# Reading a Binder Interface on a DUF4180 Protein

## The target and its site

The target is a bacterial protein containing a DUF4180 domain, a family named for its unknown function.

Target sequence: MKTDIMRKNETEVAVIYSDEPLITDIQSALDLAMTVKHETGCTNIALNKDAVTDGFFILSTCLAGEILQKFVNYGIRFAIYGDFSKYTDGWLF

The binder is a minibinder of 63 residues, built mainly from two helices that lie against the target.

Starting binder sequence: QSLEEQFERHLEYMTRLFERNPGNRYAREAFAMAYAFARGTGFVPRASRAYRRAERLYRRYFQ

Co-folded model of the target and the binder:
Amino acid sequence: MKTDIMRKNETEVAVIYSDEPLITDIQSALDLAMTVKHETGCTNIALNKDAVTDGFFILSTCLAGEILQKFVNYGIRFAIYGDFSKYTDGWLF
Amino acid sequence: QSLEEQFERHLEYMTRLFERNPGNRYAREAFAMAYAFARGTGFVPRASRAYRRAERLYRRYFQ
Repeated sequence: MKTDIMRKNETEVAVIYSDEPLITDIQSALDLAMTVKHETGCTNIALNKDAVTDGFFILSTCLAGEILQKFVNYGIRFAIYGDFSKYTDGWLF
Repeated sequence: QSLEEQFERHLEYMTRLFERNPGNRYAREAFAMAYAFARGTGFVPRASRAYRRAERLYRRYFQ
């Protein structure tokens, strides 16, 4: 796992890269966010798409909503980065 | 593509997802989070088309 702290407008974002899945369920998502907060003080996090399980992008699993509700509750802002040029391929369903 | 452009694409993606699925609570939550990140961090330019579209959608459904 590689973490870079980036600044804009006096706000810091922890930009995380992993070639392995880091978010696979609610508990792993919370563990990541709390680890990043503890190590960096940062509560704005961005993660590469490939580090998030495919089920997150499948609406019928409900995984995205459950994870993101927890992030709201813990004061975490979260974004996913990567190549979205093919984002209609399969991951909405 | 730059990280800012990738964050713009993420916001645009989640905006479209919610627009197409307005009754789906998980699409709603994904959009709300993408907008909160964009608004809170400034990594998506507020003058961008993606941000303005997202802001309009947010006002419509979240007041």

The site has three parts. The first is a strand surface, where nonpolar target residues such as Val13, Ala46, Phe78, Ala79 and Tyr81 sit beside the charged Lys8 and Arg77. The second is a helical patch around the target's Leu59, Gly65, Leu68 and Gln69. The third is a loop rim that includes the target's Phe84, Tyr87, Trp91 and Phe93.

In the starting model, the binder's first helix crosses the strands and reaches the rim with Leu3, Phe7, His10 and Tyr13. Its second helix covers the helical patch with Tyr26 and Met33, then returns to the strands through Phe37 and Thr41. Phe43 follows in a loop.

Structures and outcomes alike are computed here; no experiment has tested any of them. Each mutant is compared with the running best, which at first is the starting design.

## The strand surface

The first mutant is Phe7Tyr + Glu29Gln + Phe43Ile. This combination is predicted to be strongly unfavorable for binding, so the running best stays as it is. Binder Phe7 touches the target's Ala46, Ala79 and Tyr81, whereas Tyr7 keeps only Ala79. In the binder's loop, Phe43 reaches Met6, Lys8 and Val13, but Ile43 holds only Met6. Gln29 does settle more firmly against the target's Gly65. The salt bridge from binder Glu4 to target Lys8 also disappears. A likely factor is the loss of aromatic contact at the strands, though three mutations together cannot be told apart.

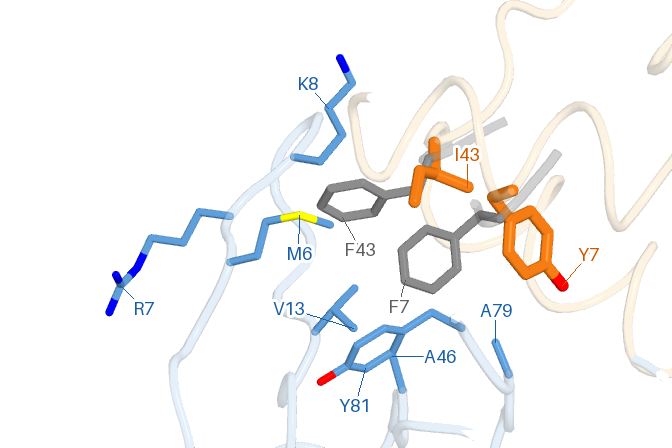
Phe7Tyr and Phe43Ile near target Met6, Lys8, Val13, Ala46, Ala79 and Tyr81, with old side chains gray, new ones orange and target residues blue. Each close-up shows one of several predicted models, with close polar atoms joined by dashes; the discussion ignores those that don't recur across predictions.

The next mutant carries a single mutation, His10Phe, in the middle of the binder's first helix. Should it be adopted, the model expects the target to be held about equally tightly; it is not carried forward. His10 touches the target's Ala79, Ile80 and Phe84, and its side chain hydrogen-bonds to the backbone of Ile80. Phe10 keeps all three neighbors and adds Trp91, but gives up the hydrogen bond. Perhaps the extra nonpolar contact pays for the lost polar one.

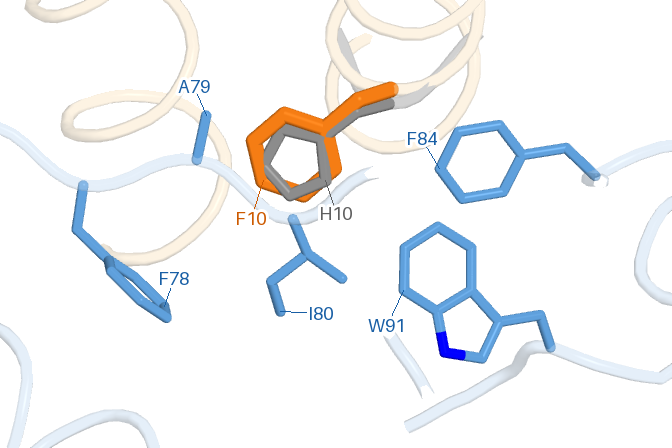
His10Phe beside target Phe78, Ala79, Ile80, Phe84 and Trp91.

Phe37Tyr tests the binder's second helix where it meets the strands. In this variant, the predicted bond with the target is weaker than in the running best, which therefore stands. Phe37 and Tyr37 touch the same target residues: Val13, Arg77, Phe78 and Ala79. The mutation adds only a hydroxyl, and that polar group may be poorly suited to a largely nonpolar setting. The hydrogen bond from binder His10 to the backbone of Ile80 is also missing from this model.

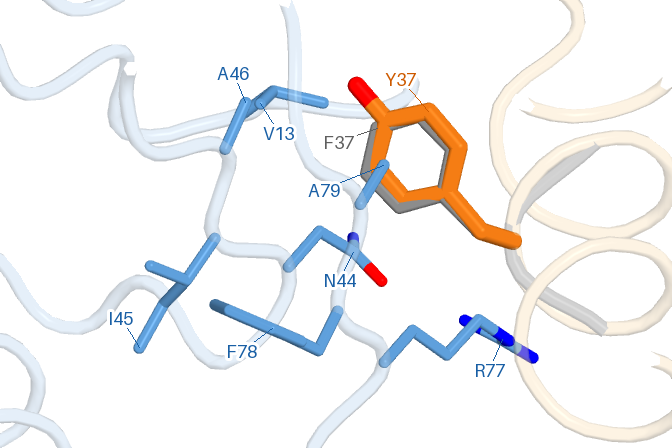
Phe37Tyr among target Val13, Asn44, Ile45, Ala46, Arg77, Phe78 and Ala79.

## The helical patch

His10Phe now returns in company, as His10Phe + Tyr26Ser + Met33Ser. Model output for this mutant: improved binding to the target. All three mutations are carried forward. Tyr26, on the binder's second helix, rests on the target's Cys62 and Gly65; Ser26 instead hydrogen-bonds to the backbone of Gly65. Met33 touches Leu68, Phe71, Arg77 and Phe78, while the shorter Ser33 keeps only Leu68. His10Phe was neutral alone, so the gain probably depends on one or both serines, or on the combination. Small polar side chains can suit a surface that exposes backbone groups, but the two serines are not separated here.

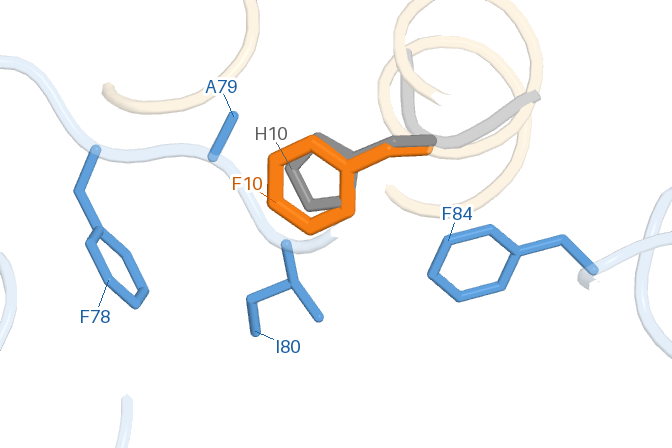
His10Phe beside target Phe78, Ala79, Ile80 and Phe84.

Glu29Leu changes one residue on the binder's second helix. Taken alone, it may well let the binder hold the target more tightly than the running best, according to the model, and it is carried forward. Both Glu29 and Leu29 contact the target's Gly65, with Leu68 and Gln69 close by. Binder Leu17 also gains contact with the target's Phe93. The mutation removes a charge that has no charged partner on the target, which may be why it helps.

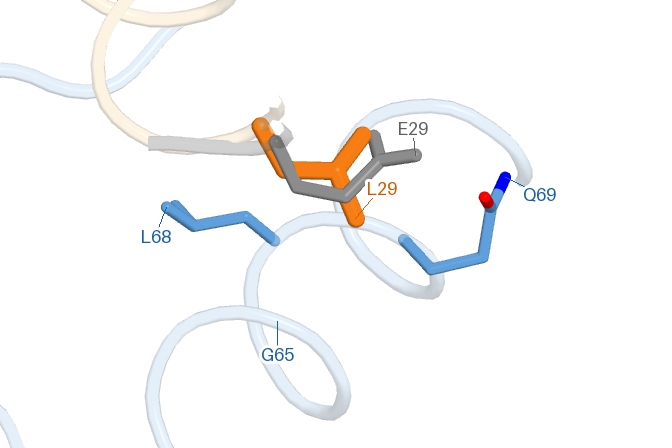
Glu29Leu near target Gly65, Leu68 and Gln69.

The following mutant is Phe10Leu + Arg20Met + Ser26Ile. Carrying these mutations, the binder is probably weaker than the running best, so none is kept. Leu10 retains the target's Ala79 and Phe84 but loses Ile80. Arg20 only grazes Thr88 and Asp89, and Met20 has no lasting target contact. Ile26 touches Leu59, Gly65 and Phe93, yet it cannot make Ser26's side-chain hydrogen bond to the backbone of Gly65. That lost bond may matter, but the three mutations are not isolated.

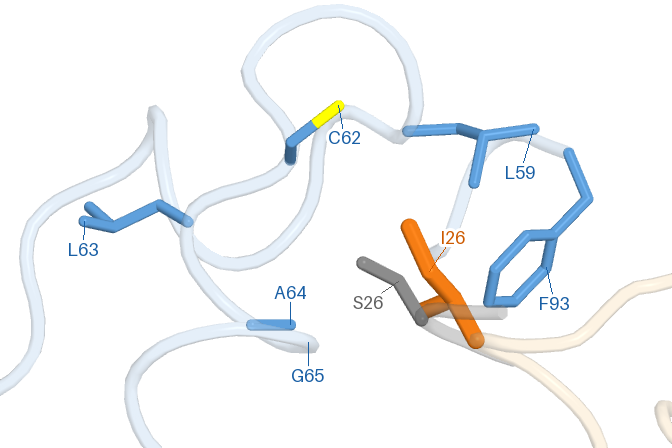
Ser26Ile near target Leu59, Cys62, Leu63, Ala64, Gly65 and Phe93.

Arg20Asn + Ala27Asn + Ser33Met comes next. The combination is predicted to be unfavorable for binding, and the running best is unchanged. Met33 recovers contacts with the target's Leu68, Phe71, Arg77 and Phe78, but Ser33's hydrogen bond to the backbone of Phe78 goes. Asn27 merely brushes Leu59 and Phe93, and Asn20 finds no steady partner. Elsewhere, binder Arg25 loses its hydrogen bond to target Gln69. More contacts at position 33 therefore do not ensure a better prediction, perhaps because a polar interaction is given up for them.

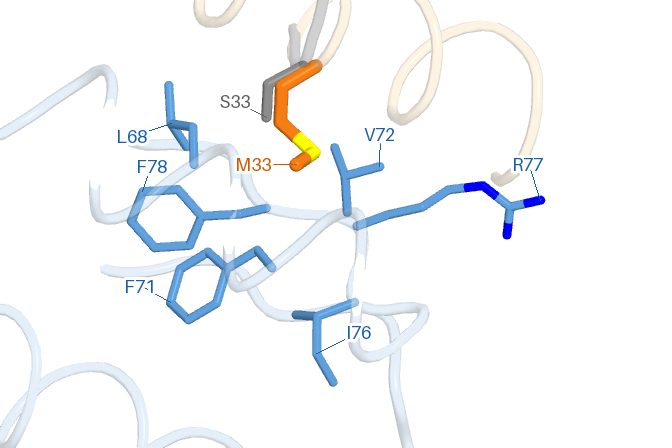
Ser33Met near target Leu68, Phe71, Val72, Ile76, Arg77 and Phe78.

## The first helix and the loop rim

Arg20Ser is a single mutation near the end of the binder's first helix. Should it be adopted, the target will be held about equally tightly, by the model's estimate; the running best stays. Arg20 makes only slight contact with the target's Thr88 and Asp89, and Ser20 makes none that lasts. With so little contact to lose, a neutral result is unsurprising.

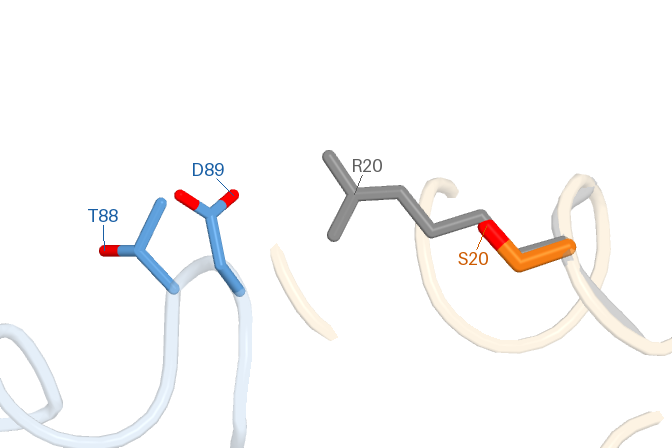
Arg20Ser near target Thr88 and Asp89.

Gln6Asn + Phe10Leu + Phe43His spreads its mutations along the binder. In this variant, the predicted bond with the target is about as strong as in the running best, and nothing is adopted. Asn6 keeps its contact with Tyr81 and its side-chain hydrogen bond to the backbone of Gly82. Leu10 again loses Ile80 while holding Ala79 and Phe84. His43 keeps Met6 and Lys8 but gives up Arg7 and Val13. The preserved polar contact at position 6 may help, though compensation among the three mutations is equally possible.

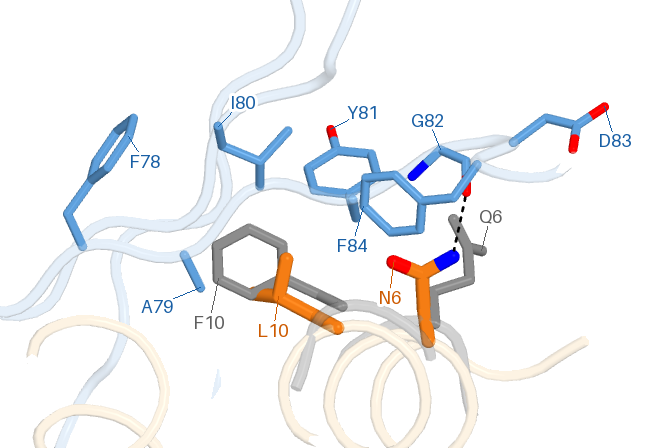
Gln6Asn and Phe10Leu near target Phe78, Ala79, Ile80, Tyr81, Gly82, Asp83 and Phe84.

Tyr13Lys replaces an aromatic residue at the rim with a charged one. Model output for this mutant: essentially unaltered binding to the target. The running best remains in place. Tyr13 touches the target's Phe84, Tyr87 and Trp91, and its side chain hydrogen-bonds to the backbone of Phe84. Lys13 barely meets Tyr87. The lost contacts would suggest a penalty, so they do not explain the neutral prediction.

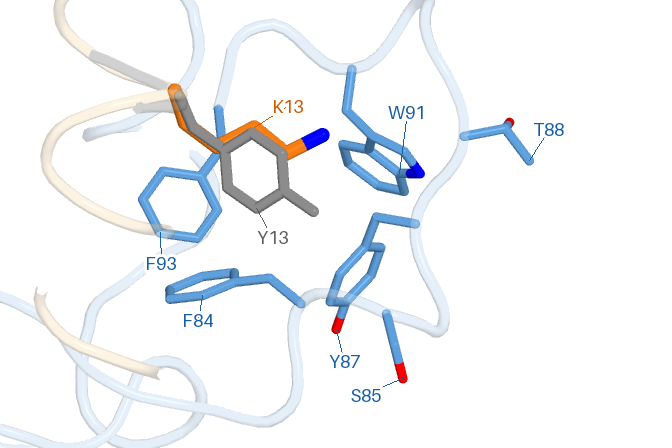
Tyr13Lys near target Phe84, Ser85, Tyr87, Thr88, Trp91 and Phe93.

## The far end of the second helix

Phe10Asn + Phe37Val + Thr41Ser weakens several strand contacts at once. Together, these mutations may well leave the binder holding the target less tightly than the running best, the model suggests, and they are dropped. Asn10 gains a side-chain hydrogen bond to the backbone of Ile80 but no longer touches Ala79. Val37 keeps Arg77, Phe78 and Ala79 while losing Val13. Thr41 packs against Val13 and Asn44, and its backbone hydrogen-bonds to Thr11; Ser41 retains only faint contacts. Loss of nonpolar bulk is a plausible cause, but its source among the three remains open.

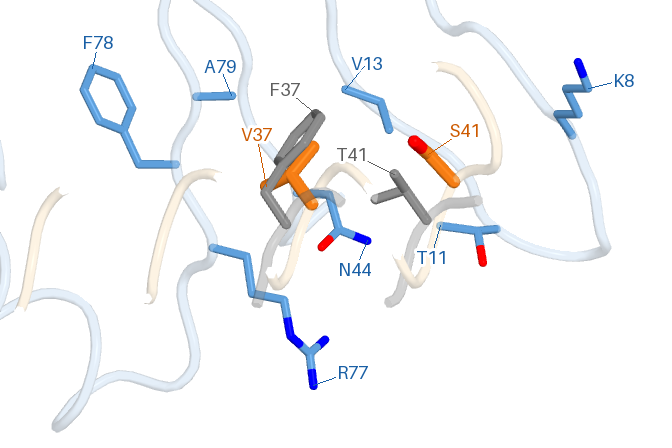
Phe37Val and Thr41Ser near target Lys8, Thr11, Val13, Asn44, Arg77, Phe78 and Ala79.

The next mutant is Phe37Tyr + Gly40Gln + Thr41Ser. Carrying it, the binder is probably much weaker than the running best, which stands. Tyr37 keeps all of Phe37's target contacts and adds Asn44. Gln40 gains a hydrogen bond to Arg77 and a backbone hydrogen bond to Thr11, where Gly40 only grazed the surface. Ser41 loses the firm contacts of Thr41. Phe37Tyr was already unfavorable alone in the earlier background, so it may contribute here, but the added contacts leave the size of the drop unexplained.

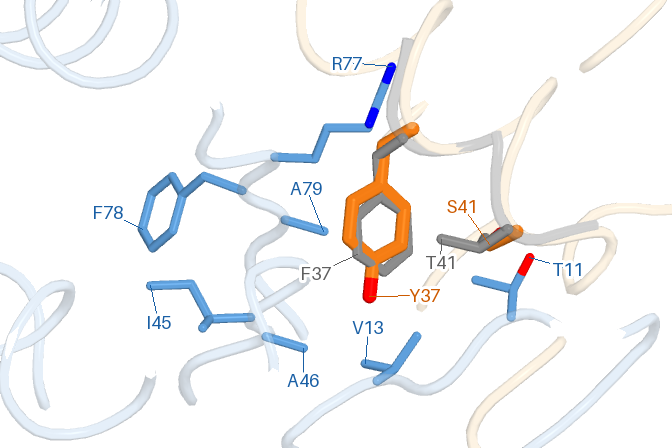
Phe37Tyr and Thr41Ser near target Thr11, Val13, Ile45, Ala46, Arg77, Phe78 and Ala79.

## The turn between the helices

Arg25Pro sits at the start of the binder's second helix. It is predicted to be neutral for binding, and it is not carried forward. Arg25 hydrogen-bonds to the target's Gln69, while Pro25 has no steady target contact. Binder Leu17, Ala27 and Leu29 pick up contacts with the target's Trp91, Leu59 and Leu68 respectively. Those nonpolar gains may offset the lost hydrogen bond.

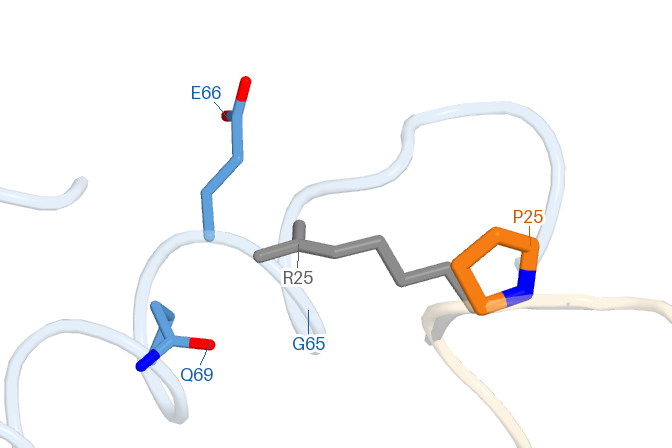
Arg25Pro near target Gly65, Glu66 and Gln69.

Gln1Tyr + Asn24Gly + Leu29Tyr follows. Should this combination be adopted, the target will be held much more weakly, the model predicts; the running best stays. Tyr1 has no lasting contact, and Gly24 loses Asn24's contact with the target's Leu59. Tyr29 holds Gly65 and adds Gln69, but binder Leu17 and Asn21 lose Phe93 and Leu59. The larger, more polar Tyr29 may fit less well than leucine, although the grouped mutations prevent a firm assignment.

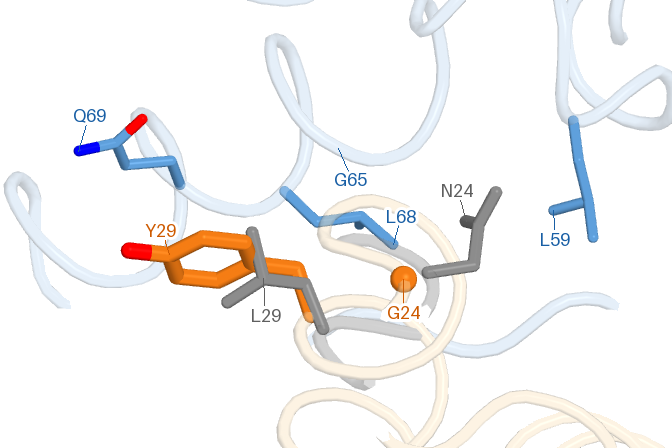
Asn24Gly and Leu29Tyr near target Leu59, Gly65, Leu68 and Gln69.

## Charge and size across the interface

Ala36Leu + Phe37Asp + Phe43Asp places two acidic residues where the binder had aromatic ones. In this variant, the predicted bond with the target is far weaker than in the running best, so all three mutations are rejected. Phe37 and Phe43 both contact the target's Val13, and Phe37 also covers Phe78 and Ala79. The model cannot place the new side chains with confidence, so no replacement contacts can be read. Charged groups are likely to be costly beside these nonpolar residues, but Ala36Leu could contribute too.

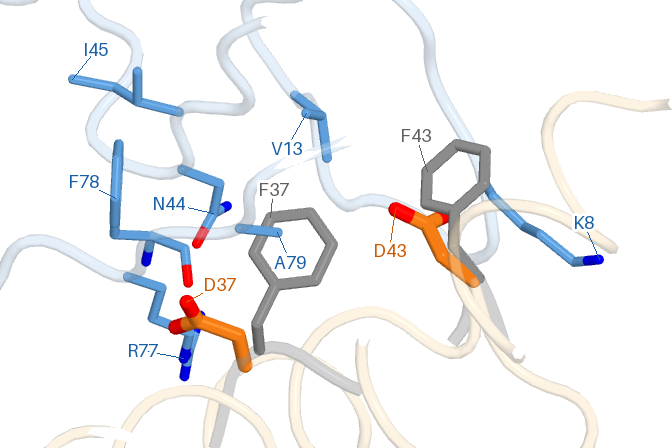
Phe37Asp and Phe43Asp, laid onto the earlier design's pose, near target Lys8, Val13, Asn44, Ile45, Arg77, Phe78 and Ala79.

Glu4Ile removes a charge from the binder's first helix. Model output for this mutant: binding to the target about the same. It is not adopted. Glu4 forms a salt bridge with the target's Lys8, and Ile4 has no steady target contact. The salt bridge may therefore add little in this setting, despite its matching charges.

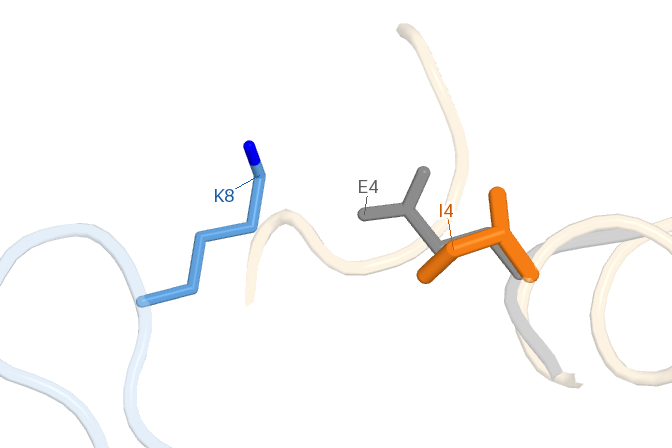
Glu4Ile near target Lys8.

Glu4Asp + Ala27Arg + Ser33Leu keeps an acid at position 4 while enlarging two residues on the second helix. Together, these mutations may well make the binder hold the target far less tightly than the running best, by prediction, and none is kept. Asp4 preserves the salt bridge with Lys8. Arg27 rests on Leu59, and Leu33 covers Leu68, Phe71 and Val72 but loses Ser33's hydrogen bond to the backbone of Phe78. Added bulk at the helical patch may be unfavorable, with the shares of positions 27 and 33 unresolved.

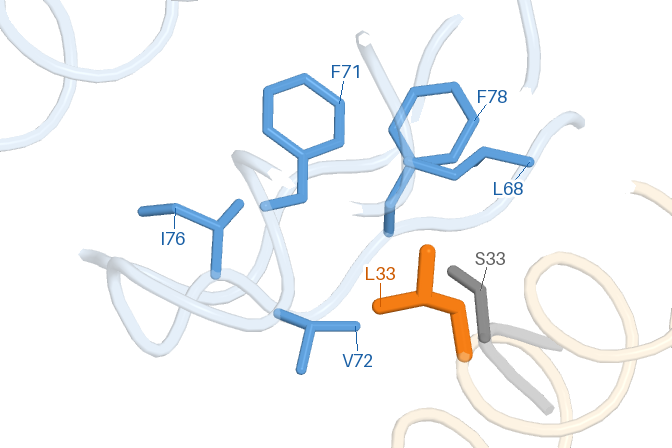
Ser33Leu near target Leu68, Phe71, Val72, Ile76 and Phe78.

Arg20Asn now appears by itself. Carrying it, the binder is probably no different from the running best, which is retained. Asn20 loses Arg20's faint contact with Thr88 and Asp89, while binder Arg16 gains a side-chain hydrogen bond to the backbone of Thr88. The small loss and the new bond are consistent with a neutral result.

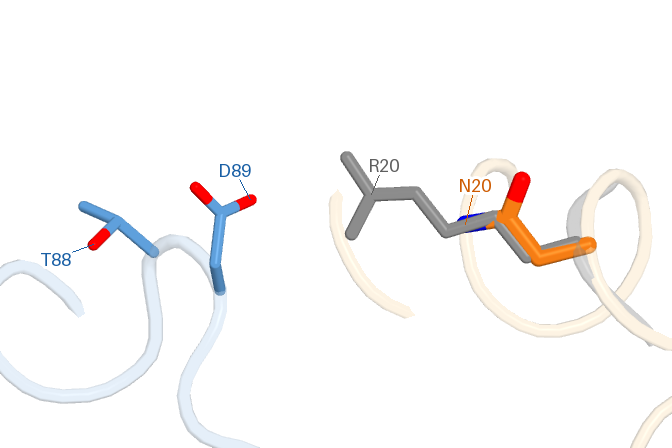
Arg20Asn near target Thr88 and Asp89.

Arg9Leu is another single mutation on the first helix. It is predicted to be neutral for binding and is not adopted. Arg9 rests on the target's Phe84, whereas Leu9 has no steady target contact. Binder Gln6 also loses its contact with Gly82. Arg9's contribution appears small, perhaps because its charge has no opposite partner here.

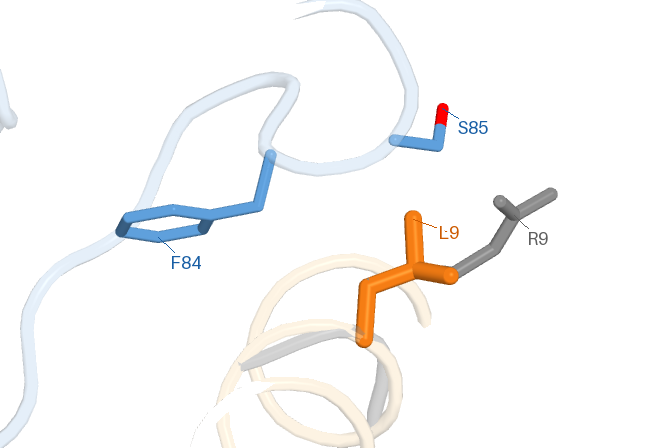
Arg9Leu near target Phe84 and Ser85.

## The best design

The overall best is the running best reached with Glu29Leu. It differs from the starting design by His10Phe + Tyr26Ser + Glu29Leu + Met33Ser, and its predicted binding is far better than the start's.

Best binder sequence: QSLEEQFERFLEYMTRLFERNPGNRSARLAFASAYAFARGTGFVPRASRAYRRAERLYRRYFQ

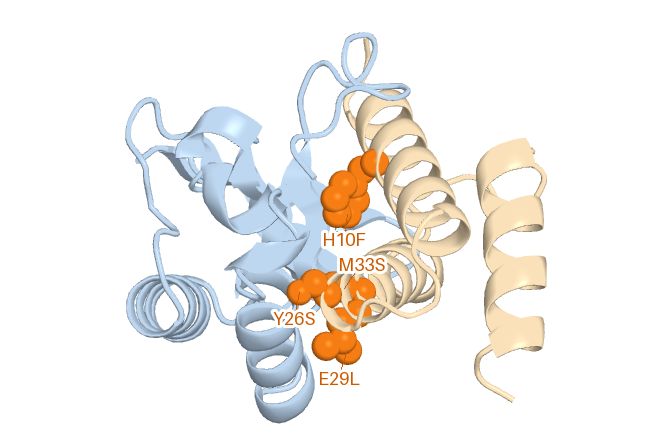
The whole final complex, with the target pale blue, the binder pale orange and the side chains that differ from the start shown as orange spheres.

## What this target wants from a binder

The predictions favor a nonpolar, aromatic core over the target's strands. Phe37 is the clearest case: tyrosine weakens the prediction by itself, and valine and aspartate appear only in losing combinations. Phe7 and Phe43 look worth keeping, with less certainty, since their replacements were never tested alone. Histidine at position 43 was tolerated within a neutral group. At position 10, histidine and phenylalanine scored alike, and leucine also appeared in one neutral group.

Against the helical patch, the predictions favor serine at positions 26 and 33, where it can hydrogen-bond to the target's backbone. Isoleucine at 26 and methionine or leucine at 33 occur in weaker combinations, so bulk there is suspect rather than proven harmful. At position 29, leucine is favored over glutamate, while tyrosine was seen only in a losing group.

The edge is more forgiving. Single replacements at positions 4, 9, 13, 20 and 25 were all roughly neutral, even when contacts vanished. Those positions may offer room to adjust other properties. Thr41 is best left alone for now, because serine there appeared only in losing groups.

The main things to avoid are polar or charged groups in the aromatic strand core, and added bulk at the serine positions. The broader lesson is that counting contacts is not enough: what a side chain offers must suit what the target presents.